Interviewer: What is the target?

Designer: A GAF domain-containing protein from Herbidospora, possibly just one domain of it.

Interviewer: The target sequence is: MSGPGVEFLLANVLQGVADLSGVDGAALRLLDDTDRLRMVGATDEDGWVLERAGCSALSVPLIEGREVIGELTLYTHERHEWSRSEVEKGARLGELVVVALEAMAGGRTESSASGQVR

The starting antibody Fv, with each chain numbered sequentially, is: VH: QVQLVQSGAEVKKPGSSVKVSCKASGGTLSRYGISWVRQAPGQGLEWMGGIIPVFGTLNYAQKFQGRVTITADESTSTAYMELSSLRSEDTAVYYCARGSPVKGGYIRRLLAALDIWGQGTTVTVSS VL: QSALTQPASVSASPGQSITISCTGTSSDVGYYDLVSWYQQHPGKAPKLLIFDVSTRPSGVSHRFSGSKSGNTASLTISGLQAEDEADYYCSSLDSSDKLVFGTGTKVTVL

Folding the sequences together gives this model.
């Protein structure tokens, strides 16, 4: 189930995460059924190519239940040393991203089943 | 029920290398941190390093940097630890252990809370 | 980096409570809330008792509890039983993301 709506919603979530973190951008990778990380969204072009010189990145594992499901990457376009408080905030935002991903999957199912959307 | 099964005991000469395997049965290793911990006779636990395969993360204890190589084969759910330039003080039981994924961490935290342990592999380096 | 400091041994009678300390620095025990405790019976692999300072994994008795203040973490074993006689190790992730174990504590049930 792919489409412009899911991609647009994900981009908005990632932009919100970047804004709340005070970073230049965010990127999301999810594990596929072969346990390879696949980029599924980013706030900008630099998020799609995180190996750019001069960027700094903080990687946050995404955990659902007791399993790693992906990676949220917060990045700056310049060298940055990540403080403990920034790391902890990033971890909390990762938890919110997992909740958002669950809602996107469940919301599509609920919309299809009930036809009730506010 | 996941179990970690390690390769059998080894007797080695000083200056050689040893490679210990750690296979997950009943599950996979790729989404978990796998740490290697050793214990010399009558001594405490000593962390050597670990790997998180899906993130490509490798982390070695400073003491072993340059002598230890940790790898994983995701297709067989097997992790490996190779220690080179063996000395008599490397005589120990070598454990692999799986980190427990917990909410609210960052990637290297996955190497820390070791909830499933292999049975241990005795390596004896004879002088 | 030195091992985290634990008492070499602690003993008590069945039914009593004991507390094992684990003292590090602001760069390890005091840096994150990532302290774990392990129990090891002779000839056996370690078993995780506590992680994240105070969280018990499923299947671990509520008689085991953990806490931390400053650079010192503590494991408390209440209602001491004969099977609790074992070696106990703390561990912490340090500020350089290295895992550091404690020196170990032998618990003897009198």
């Amino acid at each position: 189930m792919s489409g412009p709506g899911v991609e647009f919603l994900l981009a908005n979530v990632l932009q919100g995460v970047a804004d709340l973190s005070g970073v230049d951008g965010a990127a999301l990778r999810l594990l596929d059924d072969t346990d390879r990380l696949r980029m599924v969204g980013a706030t900008d072009e630099d998020g799609w190519v995180l190996e750019r010189a001069g960027c700094s990145a903080l990687s946050v594992p995404l955990i659902e239940g007791r399993e790693v499901i992906g990676e949220l990457t917060l990045y700056t376009h310049e060298r940055h040393e990540w403080s403990r408080s920034e790391v902890e905030k990033g971890a909390r935002l990762g938890e919110l991203v997992v909740v958002a991903l669950e809602a996107m999957a469940g919301g599509r199912t609920e919309s299809s089943a009930s036809g009730q959307v506010r | 029920q996941v179990q970690l099964v390690q390769s059998g005991a080894e007797v080695k000469k000083p200056g050689s290398s040893v490679k210990v395997s750690c296979k997950a049965s009943g599950g996979t290793l790729s989404r978990y941190g796998i740490s290697w911990v050793r214990q010399a006779p009558g001594q405490g636990l000593e962390w050597m390093g670990g790997i998180i395969p899906v993130f490509g993360t490798l982390n070695y204890a400073q003491k072993f940097q340059g002598r230890v190589t940790i790898t994983a084969d995701e297709s067989t759910s097997t992790a490996y630890m190779e220690l080179s330039s063996l000395r008599s003080e490397d005589t120990a039981v070598y454990y692999c252990a799986r980190g427990s994924p917990v909410k609210g961490g960052y990637i290297r935290r996955l190497l820390a809370a070791l909830d499933i342990w292999g049975q241990g592999t005795t390596v004896t380096v004879s002088s | 980096q030195s091992a985290l400091t634990q008492p070499a041994s602690v003993s008590a009678s069945p039914g009593q409570s004991i507390t094992i300390s684990c003292t590090g620095t602001s760069s390890d025990v005091g840096y994150y809330d990532l302290v774990s405790w392990y129990q090891q019976h002779p000839g056996k692999a370690p078993k995780l008792l506590i992680f994240d300072v105070s969280t018990r994994p499923s299947g671990v008795s509520h008689r085991f509890s953990g806490s931390k203040s400053g650079n010192t973490a503590s494991l408390t074993i209440s209602g001491l039983q004969a099977e609790d006689e074992a070696d106990y190790y703390c561990s912490s992730l340090d500020s350089s993301d290295k895992l550091v174990f404690g020196t170990g504590t032998k618990v003897t049930v009198l």

Where is the site?

Designer: It spans strands carrying target Asp35, Pro61, Glu67 and Val68, a loop bearing Arg66, and a helix with Arg84, Val87, Ala91 and Glu95. The heavy CDRs make most of the contact, and light CDR-L1 meets Arg84. All structures and effects here are computed, with outcomes judged from interface scores rather than experiment.

Interviewer: What does heavy Gly33Ala do?

Designer: This CDR-H1 glycine has no steady target contact, yet the mutation is expected to hurt badly. No reliable pose emerges. Perhaps the added methyl disturbs the loop.

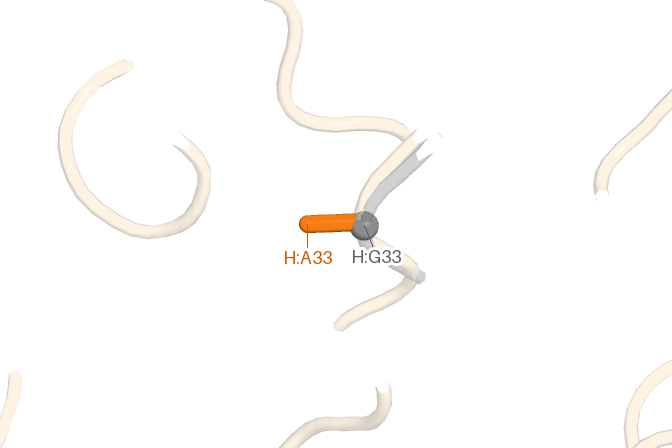
Heavy Gly33Ala, with no target residue close enough to draw; close-ups show old side chains gray, new ones orange and target residues blue. The close-ups each come from a single predicted structure, whose polar contacts are dashed; the text counts only contacts that most of the models share.

Interviewer: And heavy Gly104Leu/light Tyr32Leu?

Designer: Gly104, in CDR-H3, hydrogen-bonds to target Glu95 through its backbone, while light Tyr32 rests against target Arg84. The design is inferior by the score. Leu104 packs against Ile63 and Glu95, but light Leu32 only grazes Arg84, and heavy Lys103 loses Glu95. The new packing may not repay those losses.

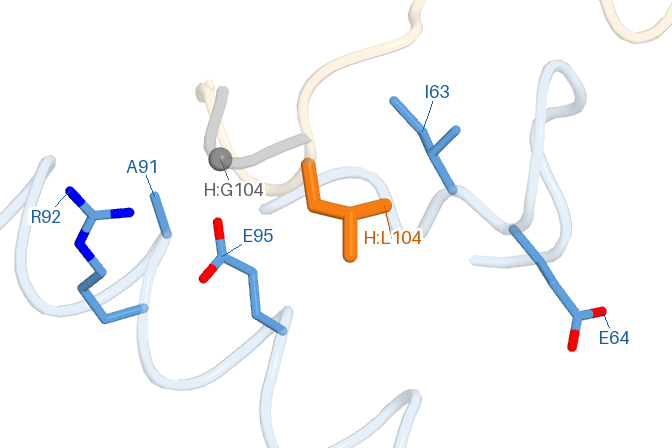
Heavy Gly104Leu with target Ile63, Glu64, Ala91, Arg92 and Glu95.

Interviewer: What about heavy Arg109Trp/light Ser95Asp?

Designer: Neither old residue, in CDR-H3 and CDR-L3 respectively, touches the target steadily. The pair is expected to help and becomes the running best. Trp109 lies against target Val87, while light Asp95 makes no steady contact. An aromatic ring covering a hydrophobic side chain is a plausible reason, though the mutations aren't tested separately.

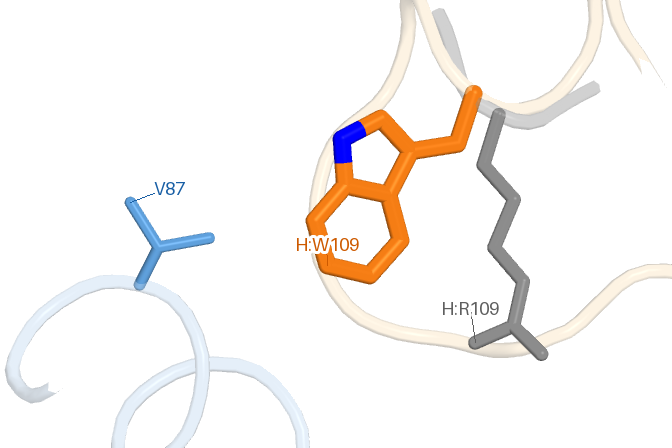
Heavy Arg109Trp with target Val87.

Interviewer: How does heavy Arg31His/light Tyr32His fare?

Designer: Arg31, in CDR-H1, forms salt bridges with target Asp35 and Glu67, packs against Leu31 and hydrogen-bonds to Val68's backbone. Light Tyr32 contacts Arg84. By the score, this design is far inferior, and its pose is uncertain. Histidine is shorter and mostly neutral, so it probably cannot bridge those acids, but the light mutation may contribute too.

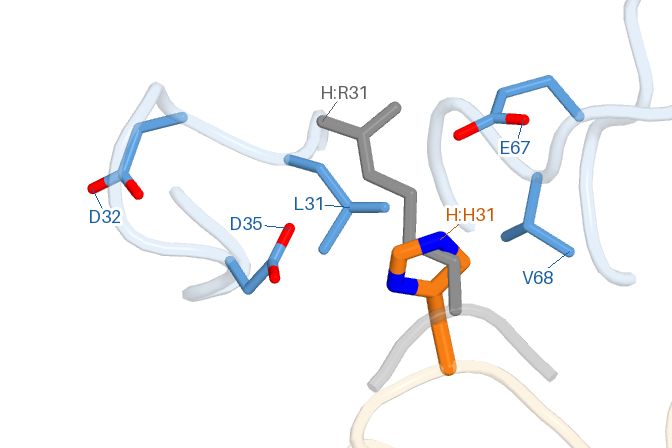
Heavy Arg31His with target Leu31, Asp32, Asp35, Glu67 and Val68.

Interviewer: What happens with heavy Gly105Ala?

Designer: This CDR-H3 glycine skims target Ser59, Val60, Pro61, Val87 and Ala91. The mutation is expected to make little difference, so the running best stands. Ala105 packs against Leu58, Val87 and Ala91, suggesting that a methyl fits without adding much.

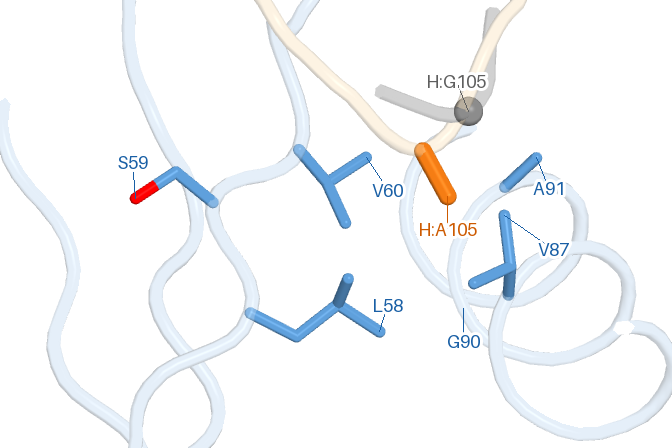
Heavy Gly105Ala with target Leu58, Ser59, Val60, Val87, Gly90 and Ala91.

Interviewer: And heavy Ser30Ala/Trp109Met?

Designer: Ser30, in CDR-H1, hydrogen-bonds to target Asp35, and Trp109 covers Val87. Together the mutations are expected to hurt. Ala30 still touches Asp35 but has no hydroxyl for the bond, and Met109 hardly reaches Val87. Either loss could be responsible.

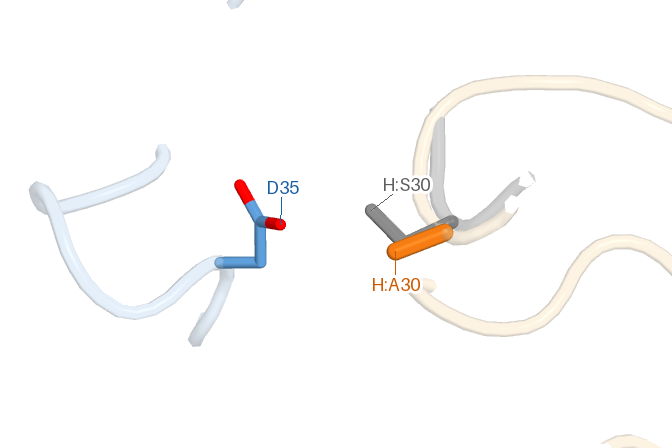
Heavy Ser30Ala with target Asp35.

Interviewer: What about heavy Asp115Glu?

Designer: Asp115, near the end of CDR-H3, has no steady target contact. The design is superior by the score and takes over as the running best. Glu115 forms a salt bridge with target Arg66, probably because the extra methylene brings the same charge within reach. Elsewhere, heavy Phe55 gains contact with Gly70, and light Tyr31 stops packing against Arg84.

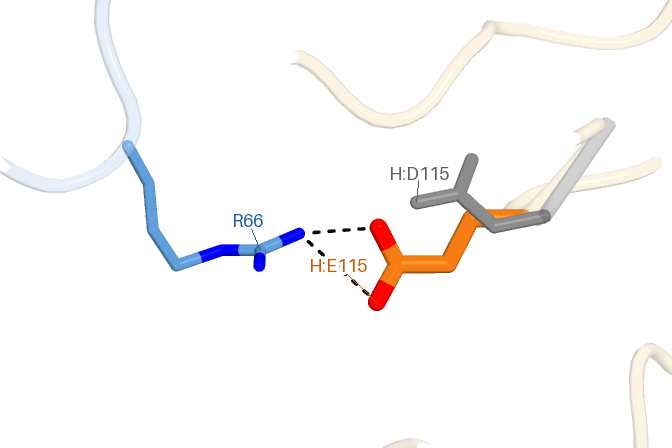
Heavy Asp115Glu with target Arg66.

Interviewer: How does heavy Gly33Ala behave on this background?

Designer: Gly33 still makes no steady contact, and the mutation is again expected to hurt, though less severely. Ala33 makes none either, and heavy Phe55 loses target Gly70. The contacts explain little, but both results suggest that the loop needs glycine's small size or flexibility.

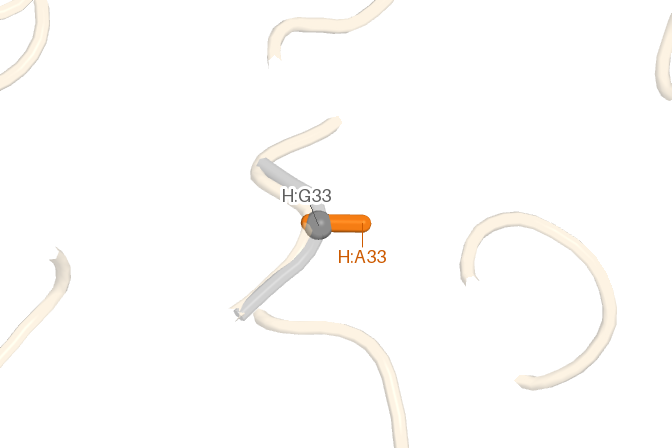
Heavy Gly33Ala, with no target residue near enough to show.

Interviewer: What does heavy Ser100Ile do?

Designer: Ser100, in CDR-H3, hydrogen-bonds to target Arg66. The design is about level by the score and isn't kept. Ile100 merely brushes Arg66, so the bond looks dispensable, perhaps because heavy Glu115 already engages that arginine.

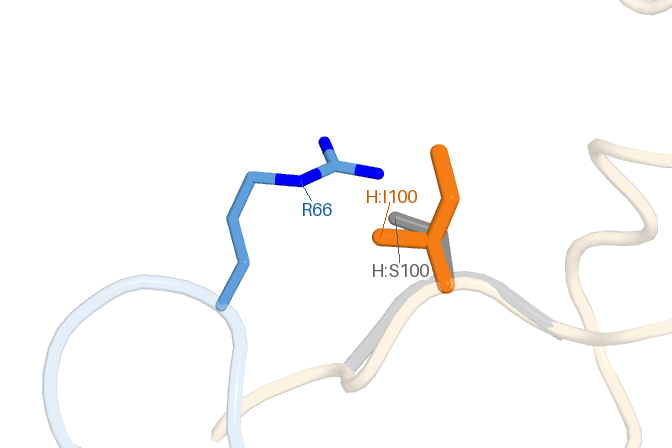
Heavy Ser100Ile with target Arg66.

Interviewer: And heavy Gly105Leu?

Designer: Gly105 lightly touches the target's strand and helix, around Pro61 and Ala91. Leucine is expected to hurt considerably. It only skims Val60, Pro61, Ile63 and Ala91, although heavy Ile107 gains packing with Val60. Since alanine is tolerated, I infer that the space is too tight for a large side chain.

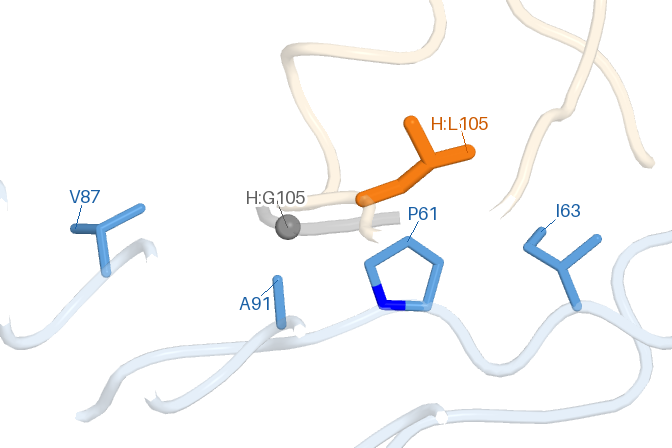
Heavy Gly105Leu with target Pro61, Ile63, Val87 and Ala91.

Interviewer: What about heavy Tyr32Asn/Gly104Asp?

Designer: Heavy Tyr32, in CDR-H1, grazes target Arg66, and Gly104 now just brushes Pro61, Ile63 and Ala91. The score rates this design far inferior. Asn32 has no steady contact, and Asp104 puts a negative charge beside target Glu95. Repulsion is a likely cause, though losing the tyrosine may also matter.

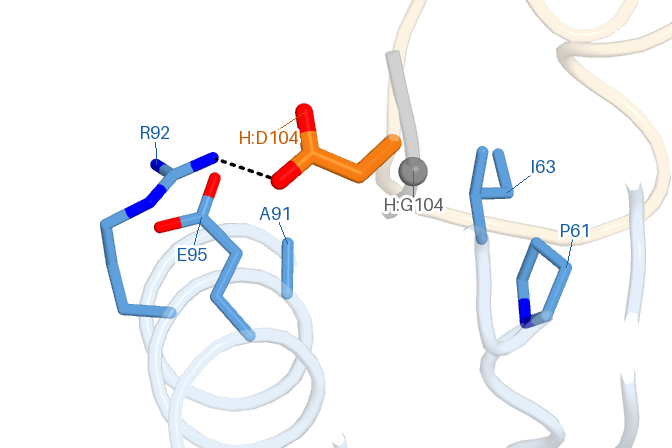
Heavy Gly104Asp with target Pro61, Ile63, Ala91, Arg92 and Glu95.

Interviewer: How does heavy Val102Ile/Ile107Thr fare?

Designer: Both lie in CDR-H3. Val102 touches target Arg66 lightly, while Ile107 makes a backbone-to-backbone hydrogen bond with Ser59 and packs against Ser59, Pro61 and Glu71. The pair is expected to hurt greatly. The pose shifts, and neither new residue keeps a steady contact. Threonine, smaller and more polar, may fail to seat the loop against the strand, but its effect can't be separated from Ile102's.

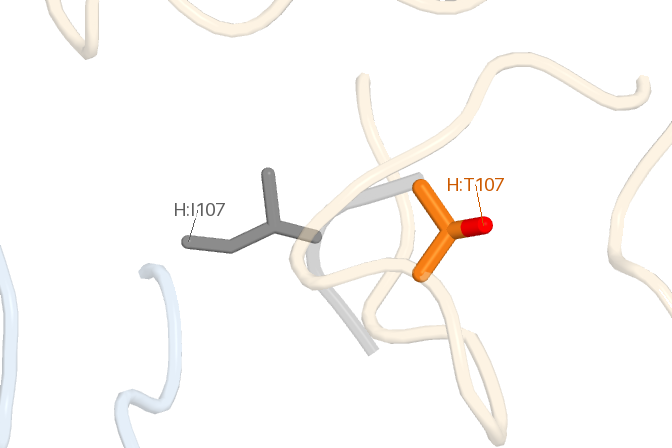
Heavy Ile107Thr, with the old binder laid onto the new pose and no target residue close enough to draw.

Interviewer: And heavy Phe55Tyr/light Gly30Glu?

Designer: Phe55, in CDR-H2, nestles among target Leu37, Pro61, Val68, Gly70 and Glu71. Light Gly30, in CDR-L1, grazes Arg84. The expected effect is roughly neutral, leaving the running best unchanged. Tyr55 keeps most of the packing and hydrogen-bonds to Gly70's backbone, while light Glu30 makes a backbone hydrogen bond to Arg84. However, heavy Leu110 loses Val68, so gains and losses may cancel.

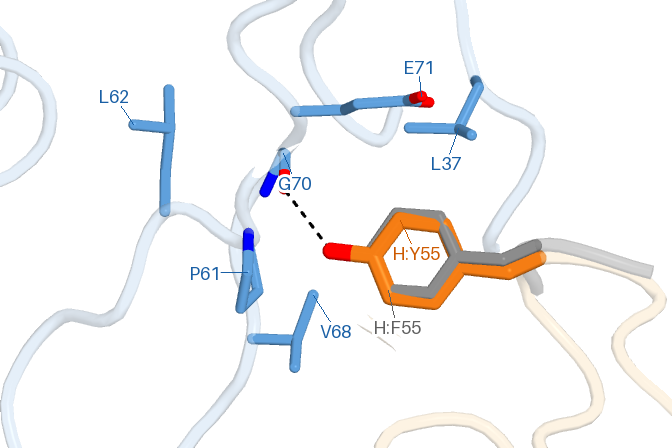
Heavy Phe55Tyr with target Leu37, Pro61, Leu62, Val68, Gly70 and Glu71.

Interviewer: What happens with heavy Trp109Arg/Glu115Asp?

Designer: Trp109 packs against target Val87, and Glu115 pairs with Arg66. Restoring both starting residues is far inferior by the score. No dependable pose remains, which fits those contacts being valuable. Still, the starting design has a pose without them and differs only at light position 95, so they don't fully explain this.

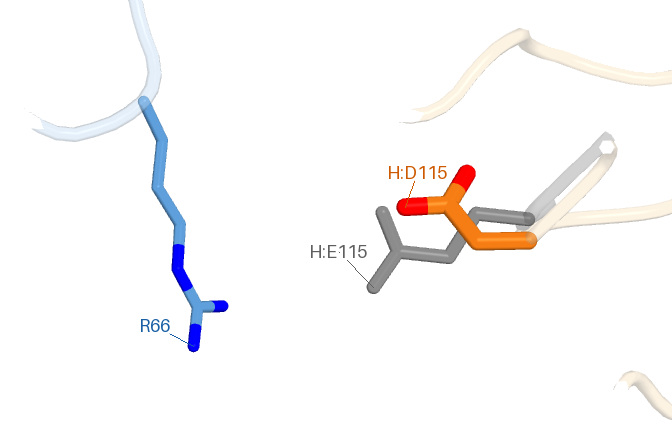
Heavy Glu115Asp with target Arg66.

Interviewer: What about heavy Gly104Ala/Tyr106Gln?

Designer: Gly104 skims target Pro61, Ile63 and Ala91, and Tyr106, also in CDR-H3, currently leans on Leu58. The mutations are expected to help, and this becomes the running best. Ala104 packs against Pro61 and Gln106 against Val87. The light chain also gains packing, Tyr31 with Arg84 and Tyr32 with Val87, while heavy Phe55 loses Gly70 and heavy Ile107 loses Glu71. A small, uncharged residue at 104 may fit where leucine and aspartate seem not to, and glutamine may let the loop settle against the helix. Neither can take the credit alone.

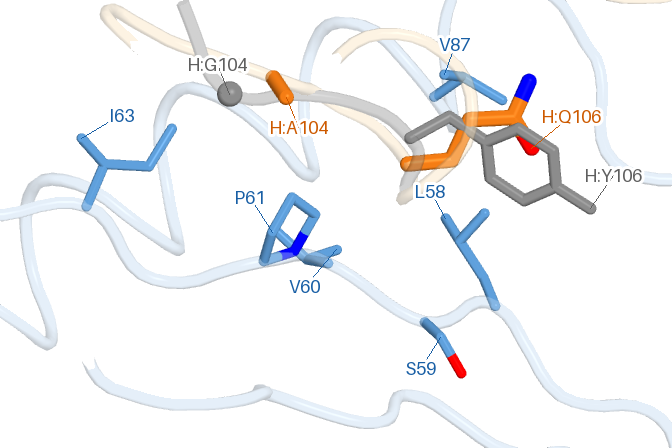
Heavy Gly104Ala/Tyr106Gln with target Leu58, Ser59, Val60, Pro61, Ile63 and Val87.

Interviewer: Which design is best overall?

Designer: That last one, carrying heavy Gly104Ala/Tyr106Gln/Arg109Trp/Asp115Glu and light Ser95Asp. It is far superior to the start by the score, and its interface is predicted with confidence.

Its sequence is: VH: QVQLVQSGAEVKKPGSSVKVSCKASGGTLSRYGISWVRQAPGQGLEWMGGIIPVFGTLNYAQKFQGRVTITADESTSTAYMELSSLRSEDTAVYYCARGSPVKAGQIRWLLAALEIWGQGTTVTVSS VL: QSALTQPASVSASPGQSITISCTGTSSDVGYYDLVSWYQQHPGKAPKLLIFDVSTRPSGVSHRFSGSKSGNTASLTISGLQAEDEADYYCSSLDDSDKLVFGTGTKVTVL

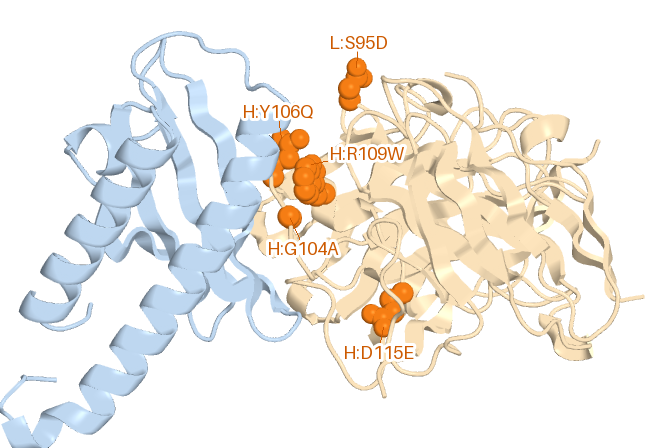
The whole final complex, with the target pale blue, the binder pale orange and side chains that differ from the start as orange spheres.

Interviewer: So what does this target want from a binder?

Designer: The predictions favor complementary charges around a hydrophobic center. On the heavy chain, Arg31 pairs with target Asp35 and Glu67, Ser30 offers Asp35 a hydroxyl, and Glu115 has the length to reach Arg66. The target's strand surface around Pro61 and Val68 suits an aromatic ring at heavy 55, with hydrophobic Ile107 and Leu110 alongside and the backbone of 107 bonded to Ser59. On the helix, Val87 takes heavy Trp109 and Gln106, while light Tyr31 and Tyr32 cover Arg84.

The predictions also favor keeping glycine at heavy 33 and small residues at heavy 104 and 105. They argue against bulk at 105 and, less certainly because the evidence comes from paired mutations, against an acid facing target Glu95 or shorter replacements for heavy Arg31, Ile107 and Trp109.